# Editing a minibinder against a GCN5-related N-acetyltransferase

A charged lysine stands out among the aromatic rings of this site, on a GCN5-related N-acetyltransferase from a Gammaproteobacteria bacterium. What should a binder offer such a surface?

Target sequence: MPQIEEVHNDAQIAKLVNLAKVIWEEHYTPIIGKEQVKYMLENFQSQEVVKRQISEGYNYFSITVNGNIEGYMSTIVDKEEKSIMISKLYVSKSSRKTGLGLKMLNFVEEKAKKEKLNKVWLTVNKYNTNSIEWYIKMGFVNVKSVVQDIGNGFVMDDYILEKTI

Starting binder, 68 residues forming three helices and a tail: DDIREMFKSARENLKKNYDKAEGDRREAIKELLELVDELLESDDREVLVRRFMFAFEKLFADGGMPIE

Folding the sequences together gives this model.
């Protein structure tokens, strides 16, 4: 029975961070290398980073199956724009193709309705075709292209994908 | 320094992946290789490391890996 919980305390954050380590090492190591992934985790998905993001207004959620954490996501609500953005969404390799990603997405949509928000959205790089295809299949629409300046004259071309609530 | 050597290793891994890749994946890796080259030549390495990692995740994160 999958259950989704909001993550608040240190023990919950620790479980999420441990899952992120497993997922990121499995997914990213073949692309960039083990030491590089370790550095990414320490700087972007550590206990302290997640705790700080929660204090800054991020909402973190985990999904558990039979008491085991199998996925997590983070969102940002913007009450002025009446939107909720998905910042991260990860599912363990062993639980992929079991519908956990869809369950977390449905949870975000229900949360948005309860909070009287108008849309769920995210950005994805134009070359990340697997993610684009999945979100489109889930009912998102590519509404525009944006250019994100990442410094030193480099830019990233992203799509904004939206689902109207 | 250790960050410099780590990203020299990252460049070698990305080059191997670039040689095998086609289409959009190949273009994504090409953009990362350009960022690594800039990082290795810059004195402001800490900022570039954060930007590289952000770009890398945006390019290769797989939507919760829900592809069936």
């Amino acid at each position: 029975m999958p259950q989704i919980e909001e993550v608040h305390n240190d023990a919950q954050i620790a479980k999420l961070v441990n899952l992120a380590k497993v997922i990121w090492e499995e997914h990213y190591t073949p692309i960039i290398g083990k030491e590089q992934v370790k550095y990414m985790l320490e700087n972007f998905q550590s206990q302290e980073v997640v705790k700080r993001q929660i204090s800054e207004g991020y909402n973190y959620f985990s999904i558990t199956v039979n008491g085991n954490i199998e996925g997590y996501m983070s969102t940002i609500v913007d009450k002025e724009e009446k939107s909720i953005m998905i910042s991260k969404l990860y599912v363990s390799k062993s639980s992929r193709k079991t519908g956990l990603g869809l369950k977390m997405l449905n949870f975000v949509e229900e949360k948005a309705k309860k909070e009287k928000l108008n849309k769920v959205w995210l950005t994805v790089n134009k070359y990340n075709t697997n993610s684009i295809e999945w979100y489109i299949k889930m009912g998102f629409v590519n509404v525009k292209s944006v250019v994100q300046d990442i410094g030193n004259g480099f830019v990233m071309d992203d799509y904004i994908l939206e689902k109207t609530i | 320094d250790d960050i410099r050597e780590m990203f020299k290793s990252a460049r070698e891994n990305l080059k191997k992946n670039y040689d095998k890749a086609e289409g959009d994946r190949r273009e994504a890796i090409k953009e990362l290789l350009e960022l690594v080259d800039e990082l290795l030549e810059s004195d402001d390495r800490e900022v570039l490391v954060r930007r590289f990692m952000f770009a890398f995740e945006k390019l290769f994160a797989d939507g919760g890996m829900p592809i069936e």

That lysine is the target's Lys88. Each trial edits the binder and is compared with the baseline, the best design so far. All structures and outcomes here are computed predictions, and none is an experimental measurement.

## Trial 1: N13F and G64Y

Binder Asn13, in helix 1, hydrogen-bonds to the backbone of target Ile32, while Gly64 in the tail grazes target Tyr90 and its neighbours. What happens when both become aromatic?

Prediction: The pair is strongly deleterious, and no reliable pose emerges. A lost hydrogen bond or a crowded tail could be responsible.

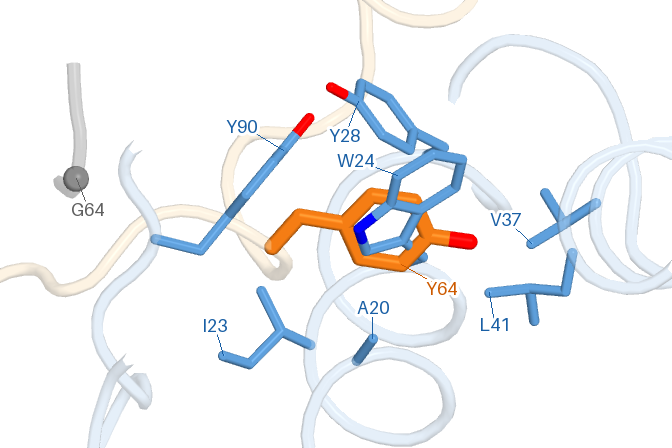
G64Y laid onto the earlier pose near target Trp24, Tyr28 and Tyr90, with the old residue gray, the new orange and the target's blue. These views use one predicted model apiece and draw its polar contacts as dashes; the text follows the consensus of the predictions, so the two can differ.

## Trial 2: E38Q and V49L

Binder Glu38, in helix 2, rests against target Asn152 and Phe154, and Val49, in helix 3, against target Tyr39. What comes of removing a charge and adding a carbon?

Prediction: The effect is neutral, so the baseline stays. Gln38 keeps only target Phe154, while Leu49 also reaches target Asn43 and Phe44. Gains and losses may cancel.

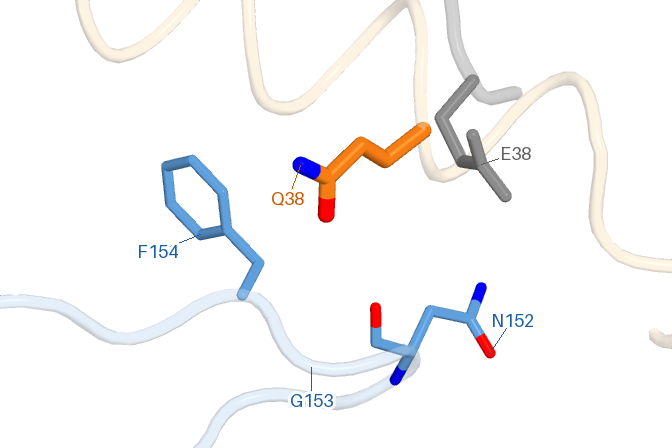
E38Q beside target Asn152, Gly153 and Phe154.

## Trial 3: F60N

Binder Phe60, in helix 3, lies against target Tyr28 and Ile31, and its backbone bonds to target His27. How does a small amide compare?

Prediction: The variant scores far below the baseline and cannot be placed with confidence. Asparagine probably cannot replace the ring's hydrophobic packing.

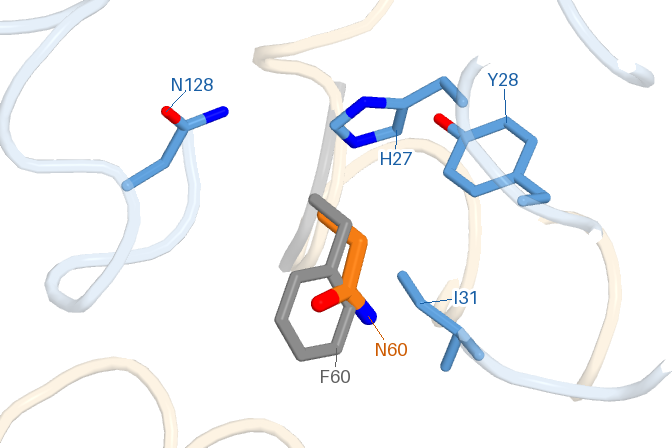
F60N with target His27, Tyr28, Ile31 and Asn128.

## Trial 4: L14F

Binder Leu14, in helix 1, only brushes target Ile31. What does a larger side chain do?

Prediction: The design is expected to be a weaker binder. Phe14 does settle against target Ile31 and Ile32, so the contacts do not explain the decline.

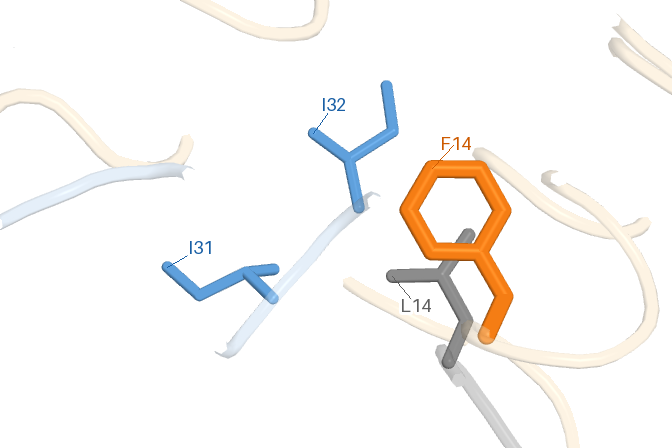
L14F next to target Ile31 and Ile32.

## Trial 5: M6I and R50D

Binder Met6, in helix 1, touches target Gln36 and Tyr39, with a backbone hydrogen bond to the former. Arg50, in helix 3, skims target Asn43 and Phe44. What follows from branching one and reversing the other's charge?

Prediction: The pair scores level with the baseline and is set aside. Ile6 keeps the packing without the bond. Asp50 hardly meets the target, which may be why the reversal is tolerated.

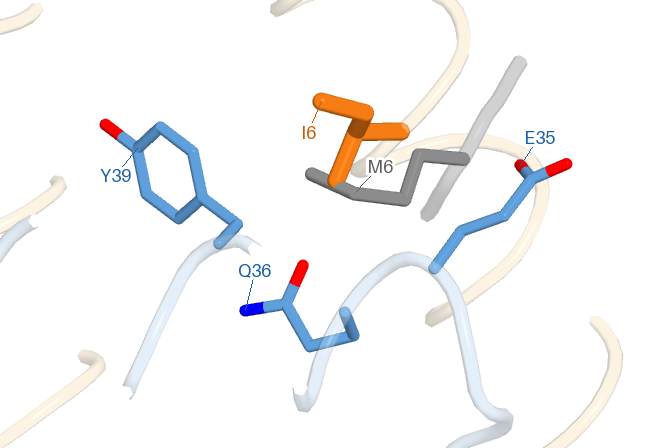
M6I facing target Glu35, Gln36 and Tyr39.

## Trial 6: R51Q

Binder Arg51, in helix 3, lies along target Ile150 and Gly151 and bonds to the Ile150 backbone. Does its charge matter?

Prediction: The edit is neutral. Gln51 makes the same contacts, suggesting that an uncharged hydrogen-bond donor suffices.

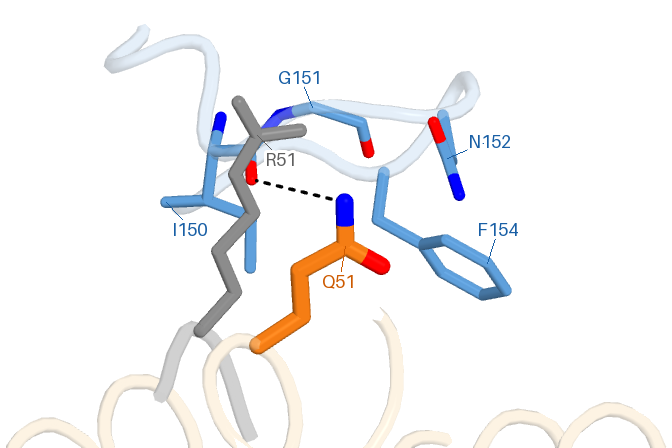
R51Q alongside target Ile150 and Gly151.

## Trial 7: E57D

Binder Glu57, in helix 3, forms a salt bridge with target Lys88, hydrogen-bonds to target Tyr90 and leans on target Trp24. What if the acid is one carbon shorter?

Prediction: The effect is negative. Asp57 loses all three interactions and merely grazes target Tyr28 and Tyr90. The charge apparently needs glutamate's reach.

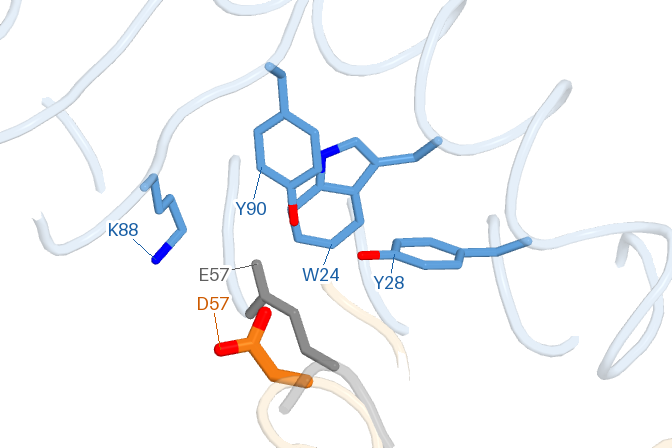
E57D among target Trp24, Tyr28, Lys88 and Tyr90.

## Trial 8: L59I and G63A

Binder Leu59, late in helix 3, contacts target Asn125, Tyr127 and Met156, while Gly63 in the tail has no steady partner. What do a shifted branch and an added methyl bring?

Prediction: The pair is beneficial, and both edits enter the baseline. Ile59 keeps target Asn125 and bonds through its backbone to target Asn128. Ala63 meets target Tyr135 and makes a backbone bond to target Ser131. Alanine may steady the tail, though neither edit is tested alone.

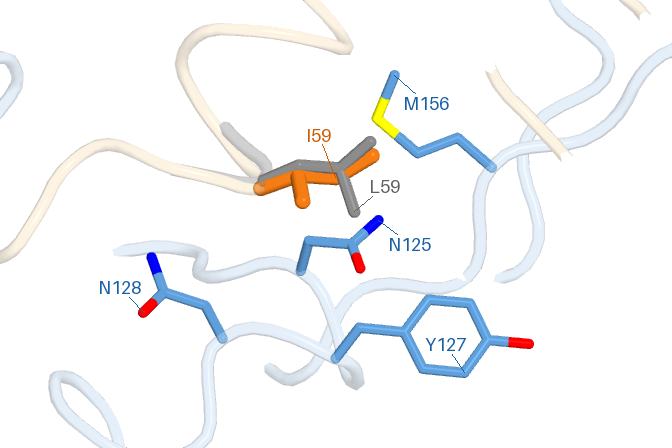
L59I near target Asn125, Tyr127, Asn128 and Met156.

## Trial 9: F52H

Binder Phe52, in helix 3, sits against target Ile32. How does a polar ring fare there?

Prediction: It scores below the baseline. His52 trades that packing for a hydrogen bond to target Gln36, probably a poor exchange for hydrophobic contact.

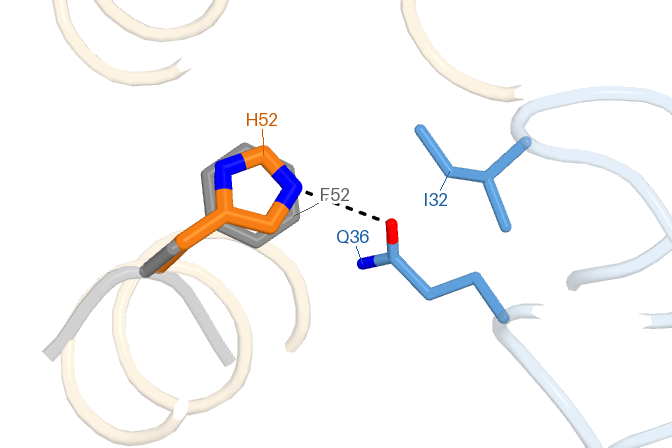
F52H with target Ile32 and Gln36.

## Trial 10: F52S

And if binder Phe52, still against target Ile32 in the baseline, becomes serine?

Prediction: A much weaker binder is expected, with no dependable pose. Both replacements suggest that this position needs nonpolar bulk, of which serine offers the least.

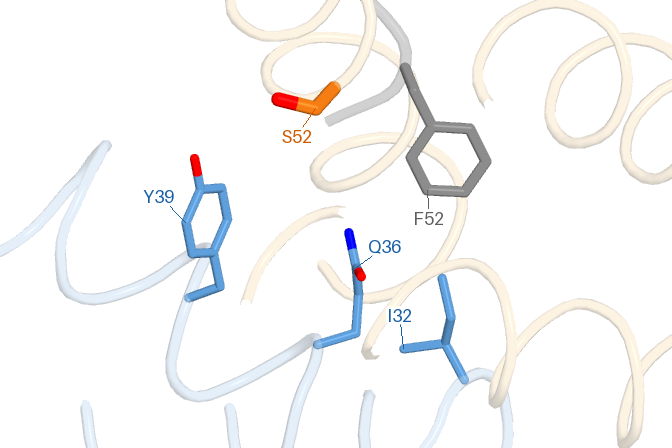
F52S laid onto the earlier pose near target Ile32, Gln36 and Tyr39.

## Trial 11: F7L and F56L

Binder Phe7, in helix 1, touches target Gln36, and Phe56, in helix 3, nestles among target Tyr28, Ile31, Ile32 and Met40. What changes with leucine at both?

Prediction: The effect is strongly negative. Leu7 has no steady contact, and Leu56 gains target Trp24 but loses Ile31 and Met40. An underfilled hydrophobic patch is plausible, although either edit could contribute.

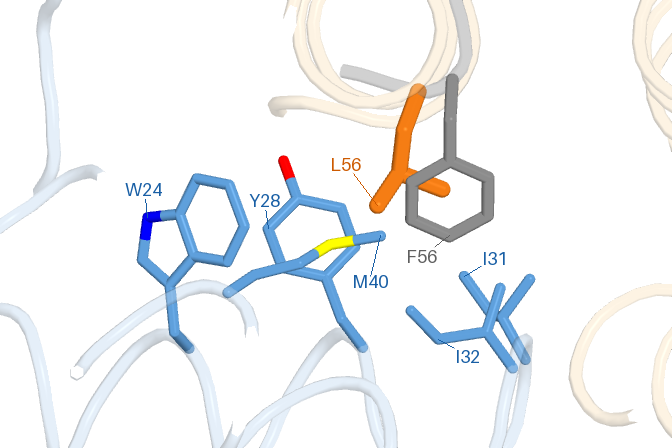
F56L among target Trp24, Tyr28, Ile31, Ile32 and Met40.

## Trial 12: A63Q

Binder Ala63 touches target Tyr135 and bonds through its backbone to target Ser131. What does a longer, polar side chain do?

Prediction: The edit is deleterious. Gln63 bonds to the backbone of target Tyr127 instead, and binder Ile59 and Ala61 lose their backbone bonds to target Asn128. The extra length seems to displace this turn.

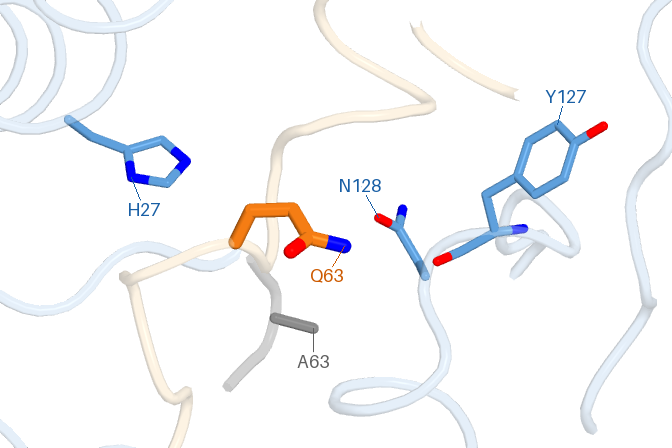
A63Q near target His27, Tyr127 and Asn128, with the old binder laid onto the new pose.

## Trial 13: N13Y and P66W

Binder Asn13 rests on target Ile32, and Pro66 in the tail on target Trp134. How do two large rings compare?

Prediction: The design scores far below the baseline, and its placement is uncertain. As in trial 1, crowding is possible, but an aromatic at position 13 again comes with a tail edit, so the cause stays open.

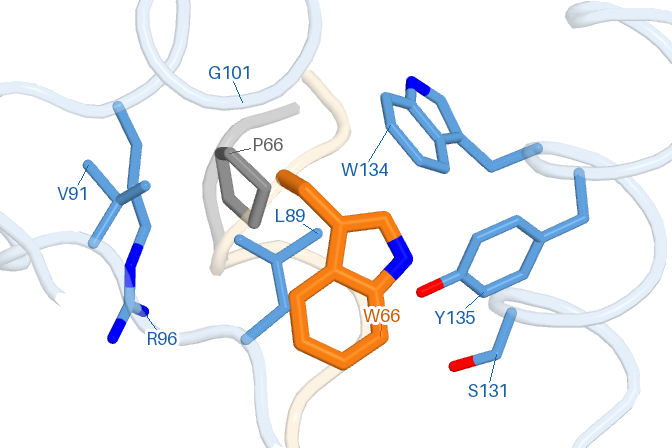
P66W near target Arg96, Trp134 and Tyr135.

## Trial 14: R50I and F56Y

Binder Arg50 lies at the fringe of target Asn43 and Phe44, while Phe56 occupies the patch around target Ile32 and Met40. What if one loses its charge and the other gains a hydroxyl?

Prediction: The pair is severely deleterious and yields no trustworthy pose. Burying a hydroxyl among nonpolar groups may be costly, though R50I cannot be excluded.

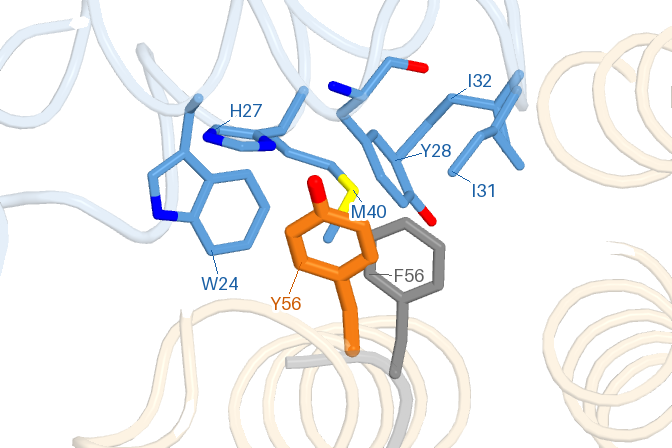
F56Y among target Tyr28, Ile31, Ile32 and Met40.

## Trial 15: M6I

Binder Met6 now contacts target Glu35, Gln36 and Tyr39. What does isoleucine do on its own?

Prediction: The variant is expected to be a stronger binder and becomes the baseline. Ile6 keeps target Gln36 and Tyr39, and binder Phe7 now also reaches Tyr39, perhaps seating helix 1 better. In trial 5, R50D or the different baseline may have masked the benefit.

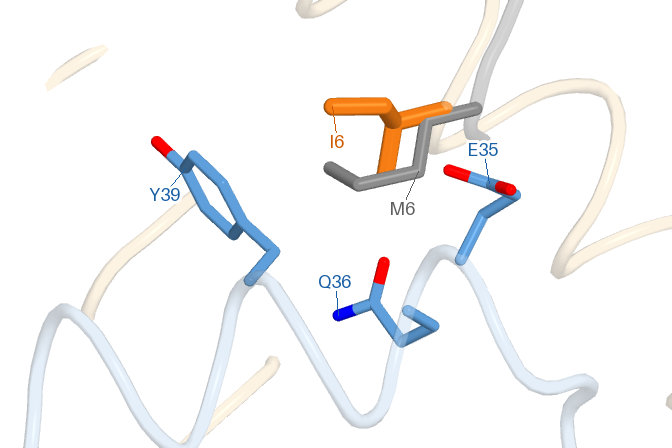
M6I beside target Glu35, Gln36 and Tyr39.

## Trial 16: E34S and F54Y

Binder Glu34, in helix 2, has no lasting contact, and Phe54, in helix 3, touches target Met156. What do hydroxyl-bearing replacements change?

Prediction: The result is neutral, and neither is kept. Ser34 meets target Phe154 and Tyr54 adds target Gln148, but the tail loses some contacts, possibly offsetting these.

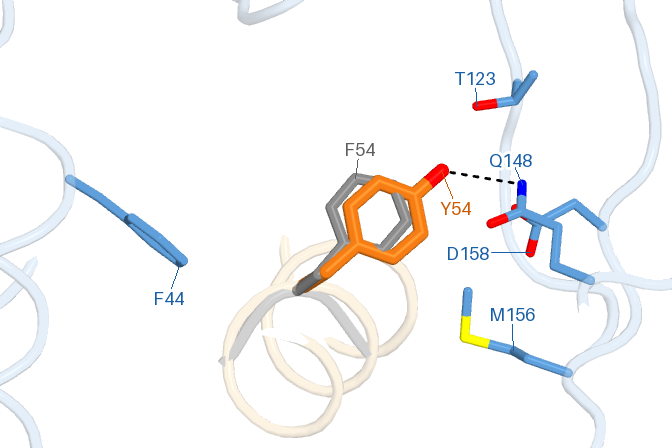
F54Y near target Gln148, Met156 and Asp158.

## Trial 17: M53F

Binder Met53, in helix 3, spans target Tyr39, Met40, Asn43 and Phe44. How does a rigid ring compare with this flexible chain?

Prediction: The two score about the same, so methionine stays. Phe53 exchanges target Asn43 for Gln36 and keeps the rest, suggesting that either hydrophobic shape fits.

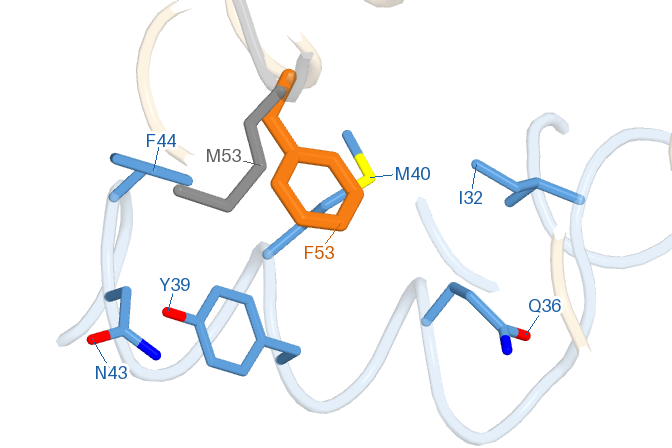
M53F among target Gln36, Tyr39, Met40 and Phe44.

## Trial 18: L14V and M65Y

Binder Leu14 now rests on target Ile32, and Met65 in the tail on target His27, Tyr90 and Arg96. What if the first shrinks and the second becomes aromatic?

Prediction: The effect is large and negative. Val14 keeps its contact, while Tyr65 retains only target Arg96. That hints at a poor fit in the tail, without clearing L14V.

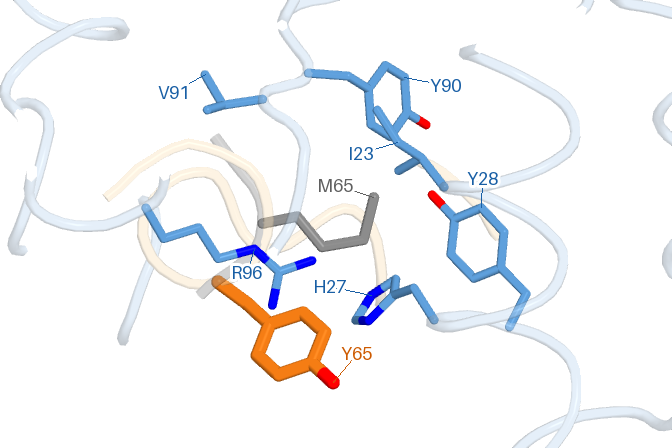
M65Y near target His27, Tyr90 and Arg96.

## What does this target want?

The best design carries M6I, L59I and G63A, and is predicted to be a far stronger binder than the start.

Final sequence: DDIREIFKSARENLKKNYDKAEGDRREAIKELLELVDELLESDDREVLVRRFMFAFEKIFADAGMPIE

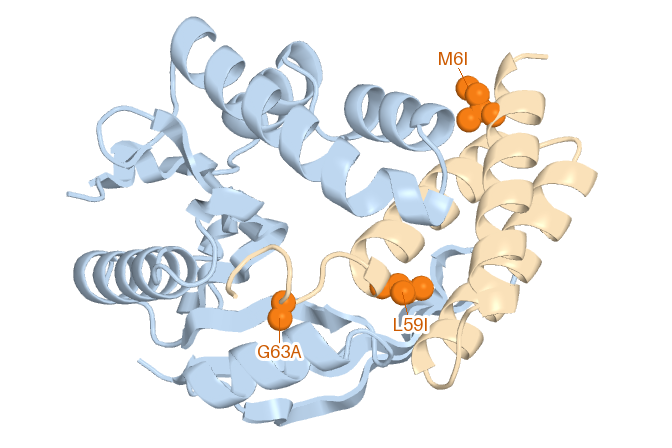
The final complex, with the target pale blue, the binder pale orange and the changed side chains as orange spheres.

The predictions favor an interface built on helix 3. Binder Phe52, Phe56 and Phe60 cover the hydrophobic patch around target Tyr28, Ile31 and Ile32, while binder Glu57 has the length to reach target Lys88 and Tyr90. Binder position 53 accepts methionine or phenylalanine, and position 51 arginine or glutamine.

Around that core, they favor binder Ile6 against target Gln36 and Tyr39, and Ile59 together with a small Ala63 near target Asn128 and Ser131. They argue against polar residues at binder positions 52 and 60, a shorter acid at 57, phenylalanine at 14 and glutamine at 63. Replacing Phe56, or adding aromatics at 13 or in the tail, also looks risky, although that evidence comes only from paired edits.